Engineer: The target is the C-type lectin domain of rat mannose-binding protein C: NVGKKYFMSSVRRMPLNRAKALCSELQGTVATPRNAEENRAIQNVAKDVAFLGITDQRTENVFEDLTGNRVRYTNWNEGEPNNVGSGENCVVLLTNGKWNDVPCSDSFLVVCE

The starting antibody Fv, numbered sequentially along each chain, is: VH: DVQLQESGPSLVKPSQTLSLTCSVTGDSITSDIWSWIRKFPGNRLEYMGYVFLSGNVYYNPSLKSRISITRDTSKNQYYLDLNSVTTEDTATYYCANTDYEYWGQGTLVTVSA VL: DIVLTQSPATLSVTPGNSVSLSCRASQSVSDFLHWYQQKSHESPRLLIKYATQLESGIPSRFSGSGSGTDFTLSINSVETEDFGMYFCQQVVTQPVTFGGGTKLEIK

The two are predicted to dock like this:
């Protein structure tokens, strides 16, 4: 596939640390959409709410991919990120393709790229 | 706490459709991912597919053209339909959640002329 | 598909002795390997998740070890209720696959 990423979804939900390990074992990383086309591709592969490879764990409210680079493309759901309560440092893709922030310890599906 | 119960016929003729119901109590069917697994004579286990919180499904490619998994959230049930069965489909069929923490008791389905 | 090969196929043991069951994967699954027990006429029961994590309610005589391609389920001082089938499962790649099982039986 020239010029395109391949995306793959898990069938089990897991916390982010397990999600990172799974994708690493597949010689990839947790998927990070860089544009609307990639966001739709991830949405099509994911069967339900899934982690994206985006966190603000290093610096609150500064969302970065898992290599530490600040993300430029976003697709936040209305009113997000809300960072309500403690530790909603992770990002999920909702079934409608919009993003929400969530605790990294909660379990969701994983899309690997 | 959470309980799953398979129901359906114990005998199905070749070329017919095998149809099973899993009734879930103690949790809402929309709060987890639910699966069908079968155990063949000789103790081989095969994952068949899942229905996700969203209602989307994933099927083992080995069954793709023959399998359908659906659910009825008002009855808190999900279903397996396996078309065009042969004697090779004789197995004990289980329903379970994705993490296989909760399993039904299993139902033996024999495919015989 | 990732093939999981369990050995031995049958293991006979006198209660009180300890045993180890092997599961080998055709390619690395990291620690994404689970172990199940299934006694006659019962549903499978999860024992160990992620190679080493003992599931709540499972006796401490059960333990898991390994990473990558080679995994071991150990039972220290086998009890009579432990006889039955044991399966490993990988959850790295789809489809999810199970090993062929090891039957633990009384000697």

Analyst: Every structure, and every gain or loss in binding, is computed rather than measured.

Engineer: Could heavy-chain F52V give the binder a tighter hold?

Analyst: No, a far looser predicted hold. The phenylalanine lies against target V11, K47, D48 and L109, and with valine no reliable pose emerges. Valine is probably too small to span that patch.

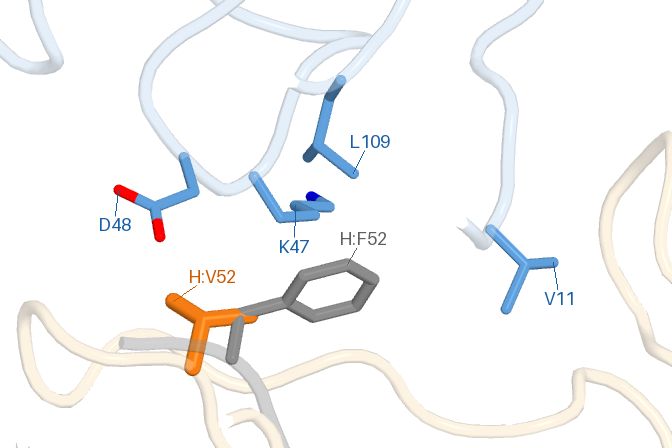
Heavy-chain F52V, with the old side chain gray, the new one orange, and target V11, K47, D48 and L109 blue. Only one of the repeated predictions is pictured each time, with dashes for its possible hydrogen bonds; only those that persist from model to model count as bonds in the text.

Engineer: Is the heavy-chain N56W variant a stronger binder?

Analyst: No, it's predicted to be much weaker. Asparagine rests against target K47 and hydrogen-bonds to its backbone. Tryptophan leaves the docking uncertain, perhaps because its bulky ring cannot reproduce that bond.

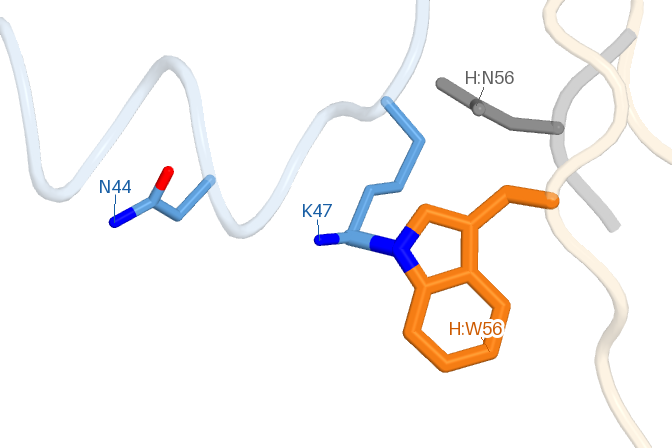
Heavy-chain N56W beside target N44 and K47.

Engineer: What's your verdict on heavy-chain S54R with light-chain H34E: help, hindrance or neither?

Analyst: A predicted hindrance. Glutamate turns a glancing contact with target R12 into a salt bridge. Arginine, however, trades serine's hydrogen bonds to target K47 and D48 for packing against K47 and a bond to T95's backbone. Heavy-chain L53 also loses its bond to D48. Those losses may outweigh the bridge.

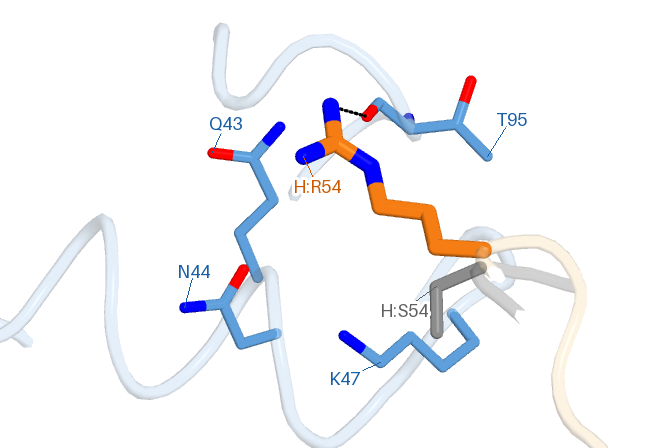
Heavy-chain S54R near target K47 and T95, with the old binder overlaid on the new pose.

Engineer: Is heavy-chain F52L plus T98D an upgrade?

Analyst: No, a large predicted downgrade, with no dependable pose. Threonine originally touches target R12, while leucine replaces the ring covering the target's V11 patch. The mutations' effects can't be separated.

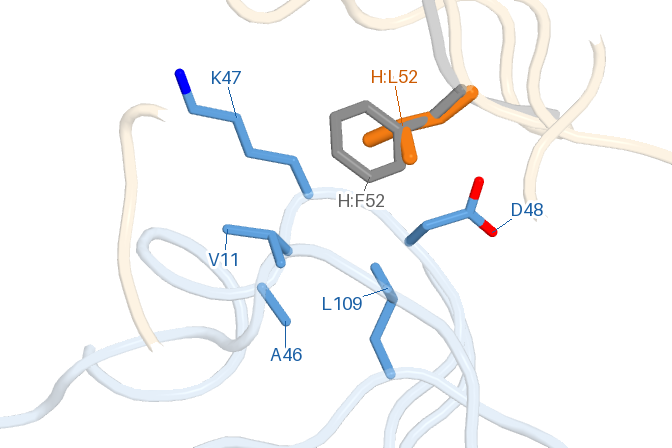
Heavy-chain F52L among target V11, K47, D48 and L109.

Engineer: Could heavy-chain S31V and D99S tighten the hold?

Analyst: No, the modelled hold is far looser, and the placement unclear. Heavy-chain S31 only grazes target R13, whereas D99 forms a salt bridge with target R12, so losing that charge seems the likelier cause.

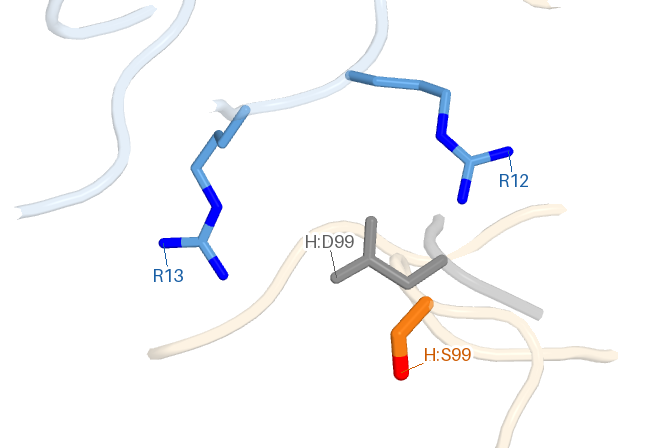
Heavy-chain D99S overlaid on the earlier pose, near target R12 and R13.

Engineer: Is the light-chain V92A variant a stronger binder?

Analyst: No, it's computed to be much weaker and doesn't dock convincingly. Valine meets L22, E25 and L26 on a target helix. Alanine presumably covers too little of this largely hydrophobic surface.

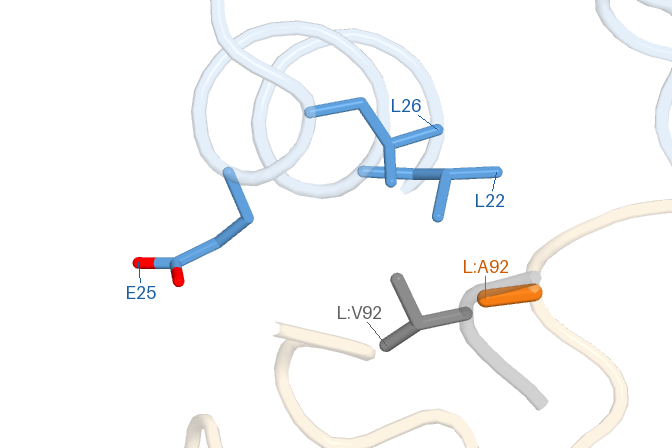
Light-chain V92A facing target L22, E25 and L26.

Engineer: Does heavy-chain D99M with light-chain V92L help, hinder or do neither?

Analyst: It's predicted to hinder greatly. Methionine cannot keep the salt bridge to target R12, and leucine enlarges the side chain facing the target helix. Without a trustworthy pose, neither mutation can be singled out.

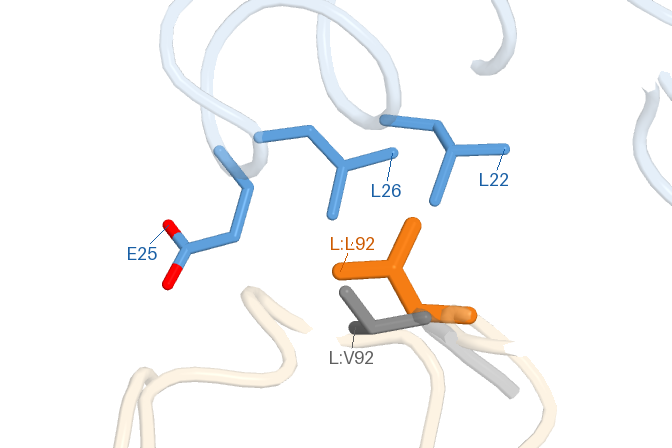
Light-chain V92L overlaid on the earlier pose, by target L22, E25 and L26.

Engineer: Is heavy-chain L53G an upgrade?

Analyst: No, a steep predicted downgrade, with no settled pose. Leucine bonds to target D48 through its backbone, which glycine could also do, so the contact alone doesn't explain it. Glycine may make the loop too flexible.

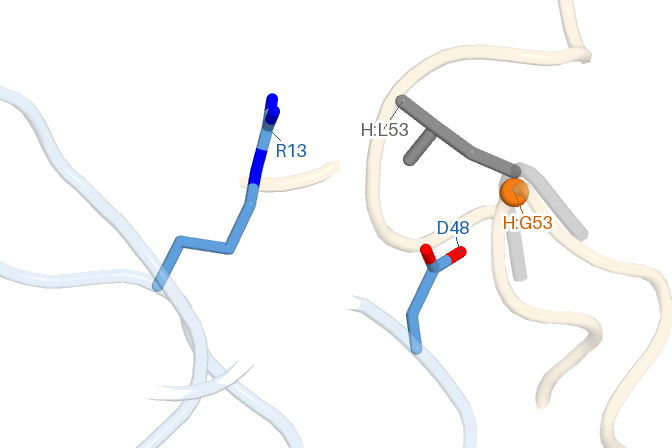
Heavy-chain L53G overlaid on the earlier pose, near target R13 and D48.

Engineer: Could heavy-chain Y50V and L53P give a tighter hold?

Analyst: Yes, a tighter predicted hold, and this design becomes the running best. Valine gives up tyrosine's contact with target V11, which light-chain V96 now touches. Proline replaces the backbone bond to target D48 with packing, while some packing against target R13, R18 and A21 disappears. Proline may usefully stiffen the loop, but either mutation could be responsible.

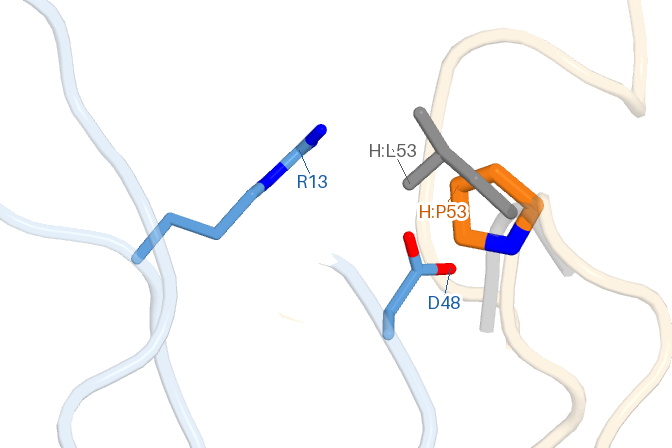
Heavy-chain L53P beside target R13 and D48.

Engineer: Does adding heavy-chain D99Y and light-chain D31N make a stronger binder?

Analyst: No, it's expected to be far weaker, with no credible docking. The aspartates pair with target R12 and R18 respectively, and removing both salt bridges probably costs too much.

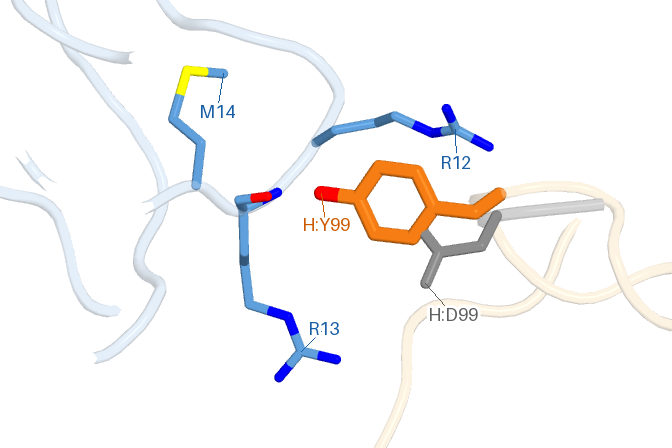
Heavy-chain D99Y overlaid on the earlier pose, near target R12, R13 and M14.

Engineer: What's your verdict on light-chain V29I with V92L?

Analyst: A predicted help, so both join the running best. Isoleucine just reaches target E25. Leucine covers target L22, E25 and L26, where the preceding best's valine meets only the leucines. Packing also grows around target V11 and R13, although heavy-chain D32 loses its salt bridge to R13. Fuller helix coverage may explain the gain, suggesting that heavy-chain D99M drives the earlier loss alongside V92L.

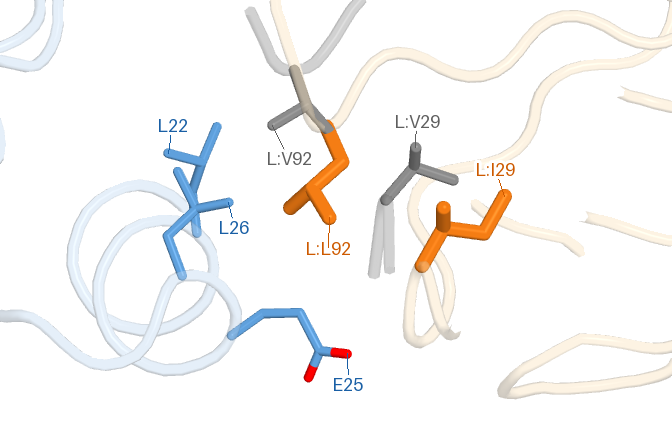
Light-chain V92L and V29I facing target L22, E25 and L26.

Engineer: Is light-chain T93I an upgrade?

Analyst: No, more of a predicted sidegrade, and it isn't kept. Isoleucine sits against target L26, which threonine only brushes. Heavy-chain D32 regains its bridge to target R13, but light-chain H34 loses a hydrogen bond to target R12, so the changes may cancel.

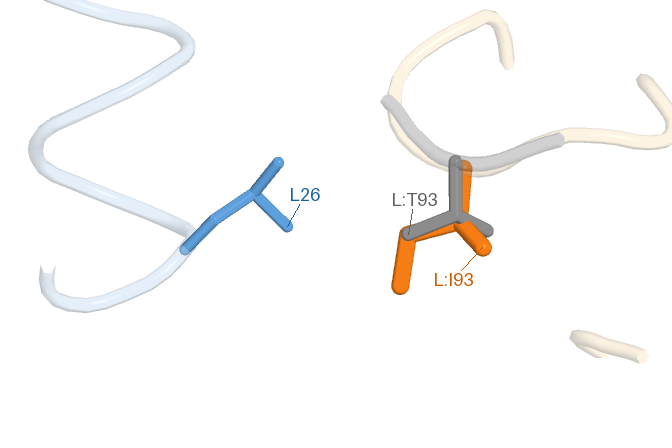
Light-chain T93I beside target L26.

Engineer: Could light-chain D31W and V91Y tighten the hold?

Analyst: No, the computed hold is much looser. Tryptophan exchanges the salt bridge with target R18 for contact with A21, while tyrosine lies against target R12 as valine does. The lost charge pair is a plausible cause, though tyrosine's bulk may contribute.

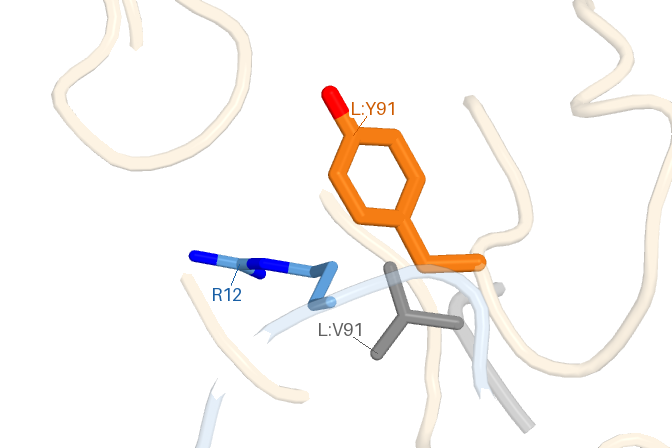
Light-chain V91Y beside target R12.

Engineer: Is the design with heavy-chain S31Y and light-chain Y50R a stronger binder?

Analyst: No, it's predicted to be weaker. Heavy-chain Y31 gains a backbone hydrogen bond to target R13, but light-chain R50 puts a positive charge where a ring rested against target R18. The pose shifts, gaining some contacts while heavy-chain F52, P53 and S54 each lose some grip. Repulsion is the likely reason.

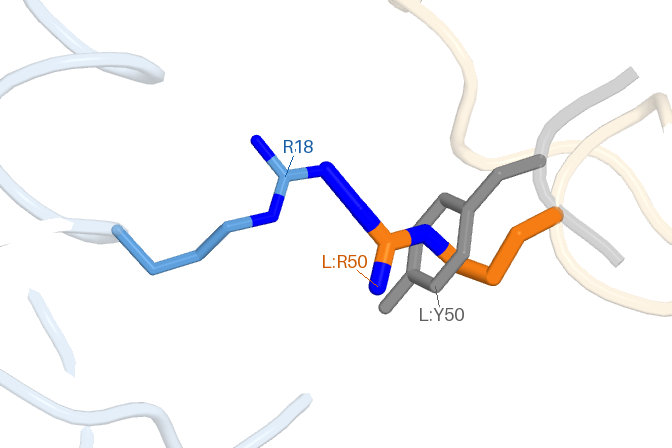
Light-chain Y50R near target R18, with the old binder overlaid on the new pose.

Engineer: Are heavy-chain S54Y and N56W together a help, a hindrance or neither?

Analyst: A major predicted hindrance. The rings lean on target T95 and K47 respectively, but the original hydrogen bonds to target K47 and D48 vanish. This target loop seems to suit small polar partners that can approach its backbone.

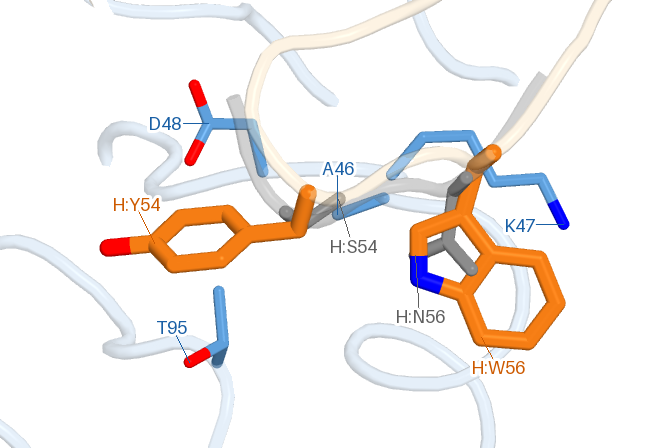
Heavy-chain S54Y and N56W near target K47, D48 and T95.

Engineer: Is light-chain V96E an upgrade?

Analyst: Yes, a predicted upgrade, and it joins the running best. Valine has no consistent target contact at this stage, whereas glutamate lies against target R12 and forms a salt bridge with it. That apparently outweighs losing light-chain H34's hydrogen bond to the same arginine.

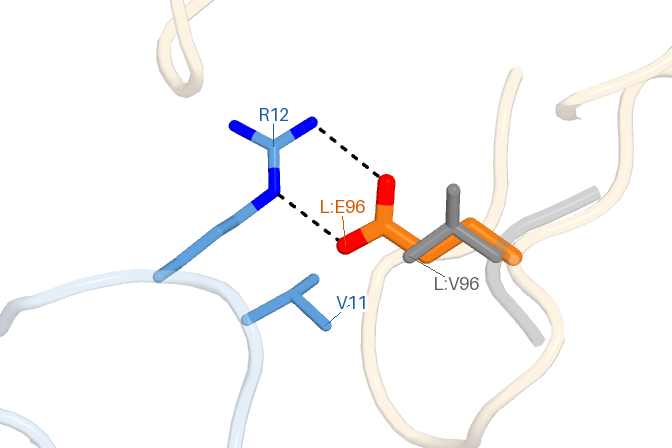
Light-chain V96E beside target V11 and R12.

Engineer: Could heavy-chain S31E and F52D give a tighter hold?

Analyst: No, a far looser modelled hold. Glutamate keeps serine's backbone bond to target R13. Aspartate retains only target K47 from phenylalanine's patch, and heavy-chain S54 loses hydrogen bonds to target K47 and D48. A short acid probably suits neither the hydrophobic surface nor the nearby D48.

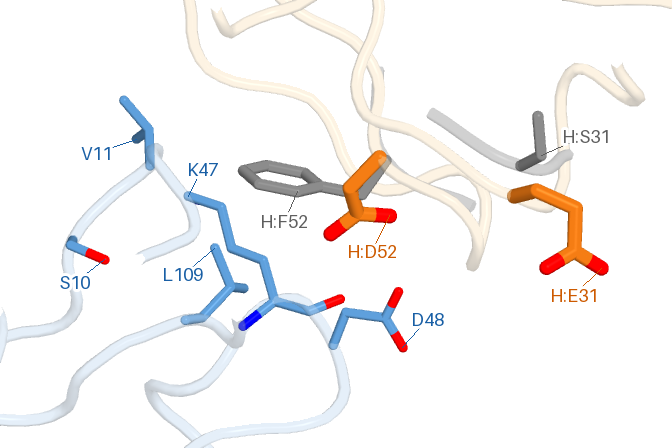
Heavy-chain F52D and S31E with target V11, K47, D48 and L109.

Engineer: Which design is best overall?

Analyst: The one carrying heavy-chain Y50V and L53P with light-chain V29I, V92L and V96E, predicted to bind far better than the start: VH: DVQLQESGPSLVKPSQTLSLTCSVTGDSITSDIWSWIRKFPGNRLEYMGVVFPSGNVYYNPSLKSRISITRDTSKNQYYLDLNSVTTEDTATYYCANTDYEYWGQGTLVTVSA VL: DIVLTQSPATLSVTPGNSVSLSCRASQSISDFLHWYQQKSHESPRLLIKYATQLESGIPSRFSGSGSGTDFTLSINSVETEDFGMYFCQQVLTQPETFGGGTKLEIK

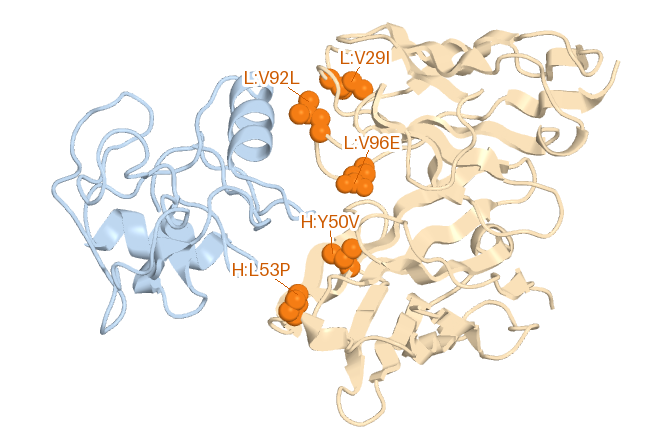
The final complex, with the target pale blue, the binder pale orange and the mutated side chains as orange spheres.

Engineer: What does this target want from a binder?

Analyst: The predictions favor acids facing its arginines: heavy-chain D99 and light-chain E96 at target R12, and light-chain D31 at target R18, alongside the rings of light-chain F32 and Y50. They favor aromatic heavy-chain F52 across target V11, K47, D48 and L109, and a substantial hydrophobic side chain, light-chain L92, against the helix. Small polar heavy-chain S54 and N56 supply hydrogen bonds to the target's K47 loop, with heavy-chain P53 possibly steadying them.

They argue against shrinking heavy-chain F52 or light-chain position 92, glycine at heavy-chain 53, and bulk at heavy-chain 54 or 56. Removing the bridging acids or placing a positive charge beside target R18 also looks costly, though that evidence, like the evidence for position 54, comes from paired mutations.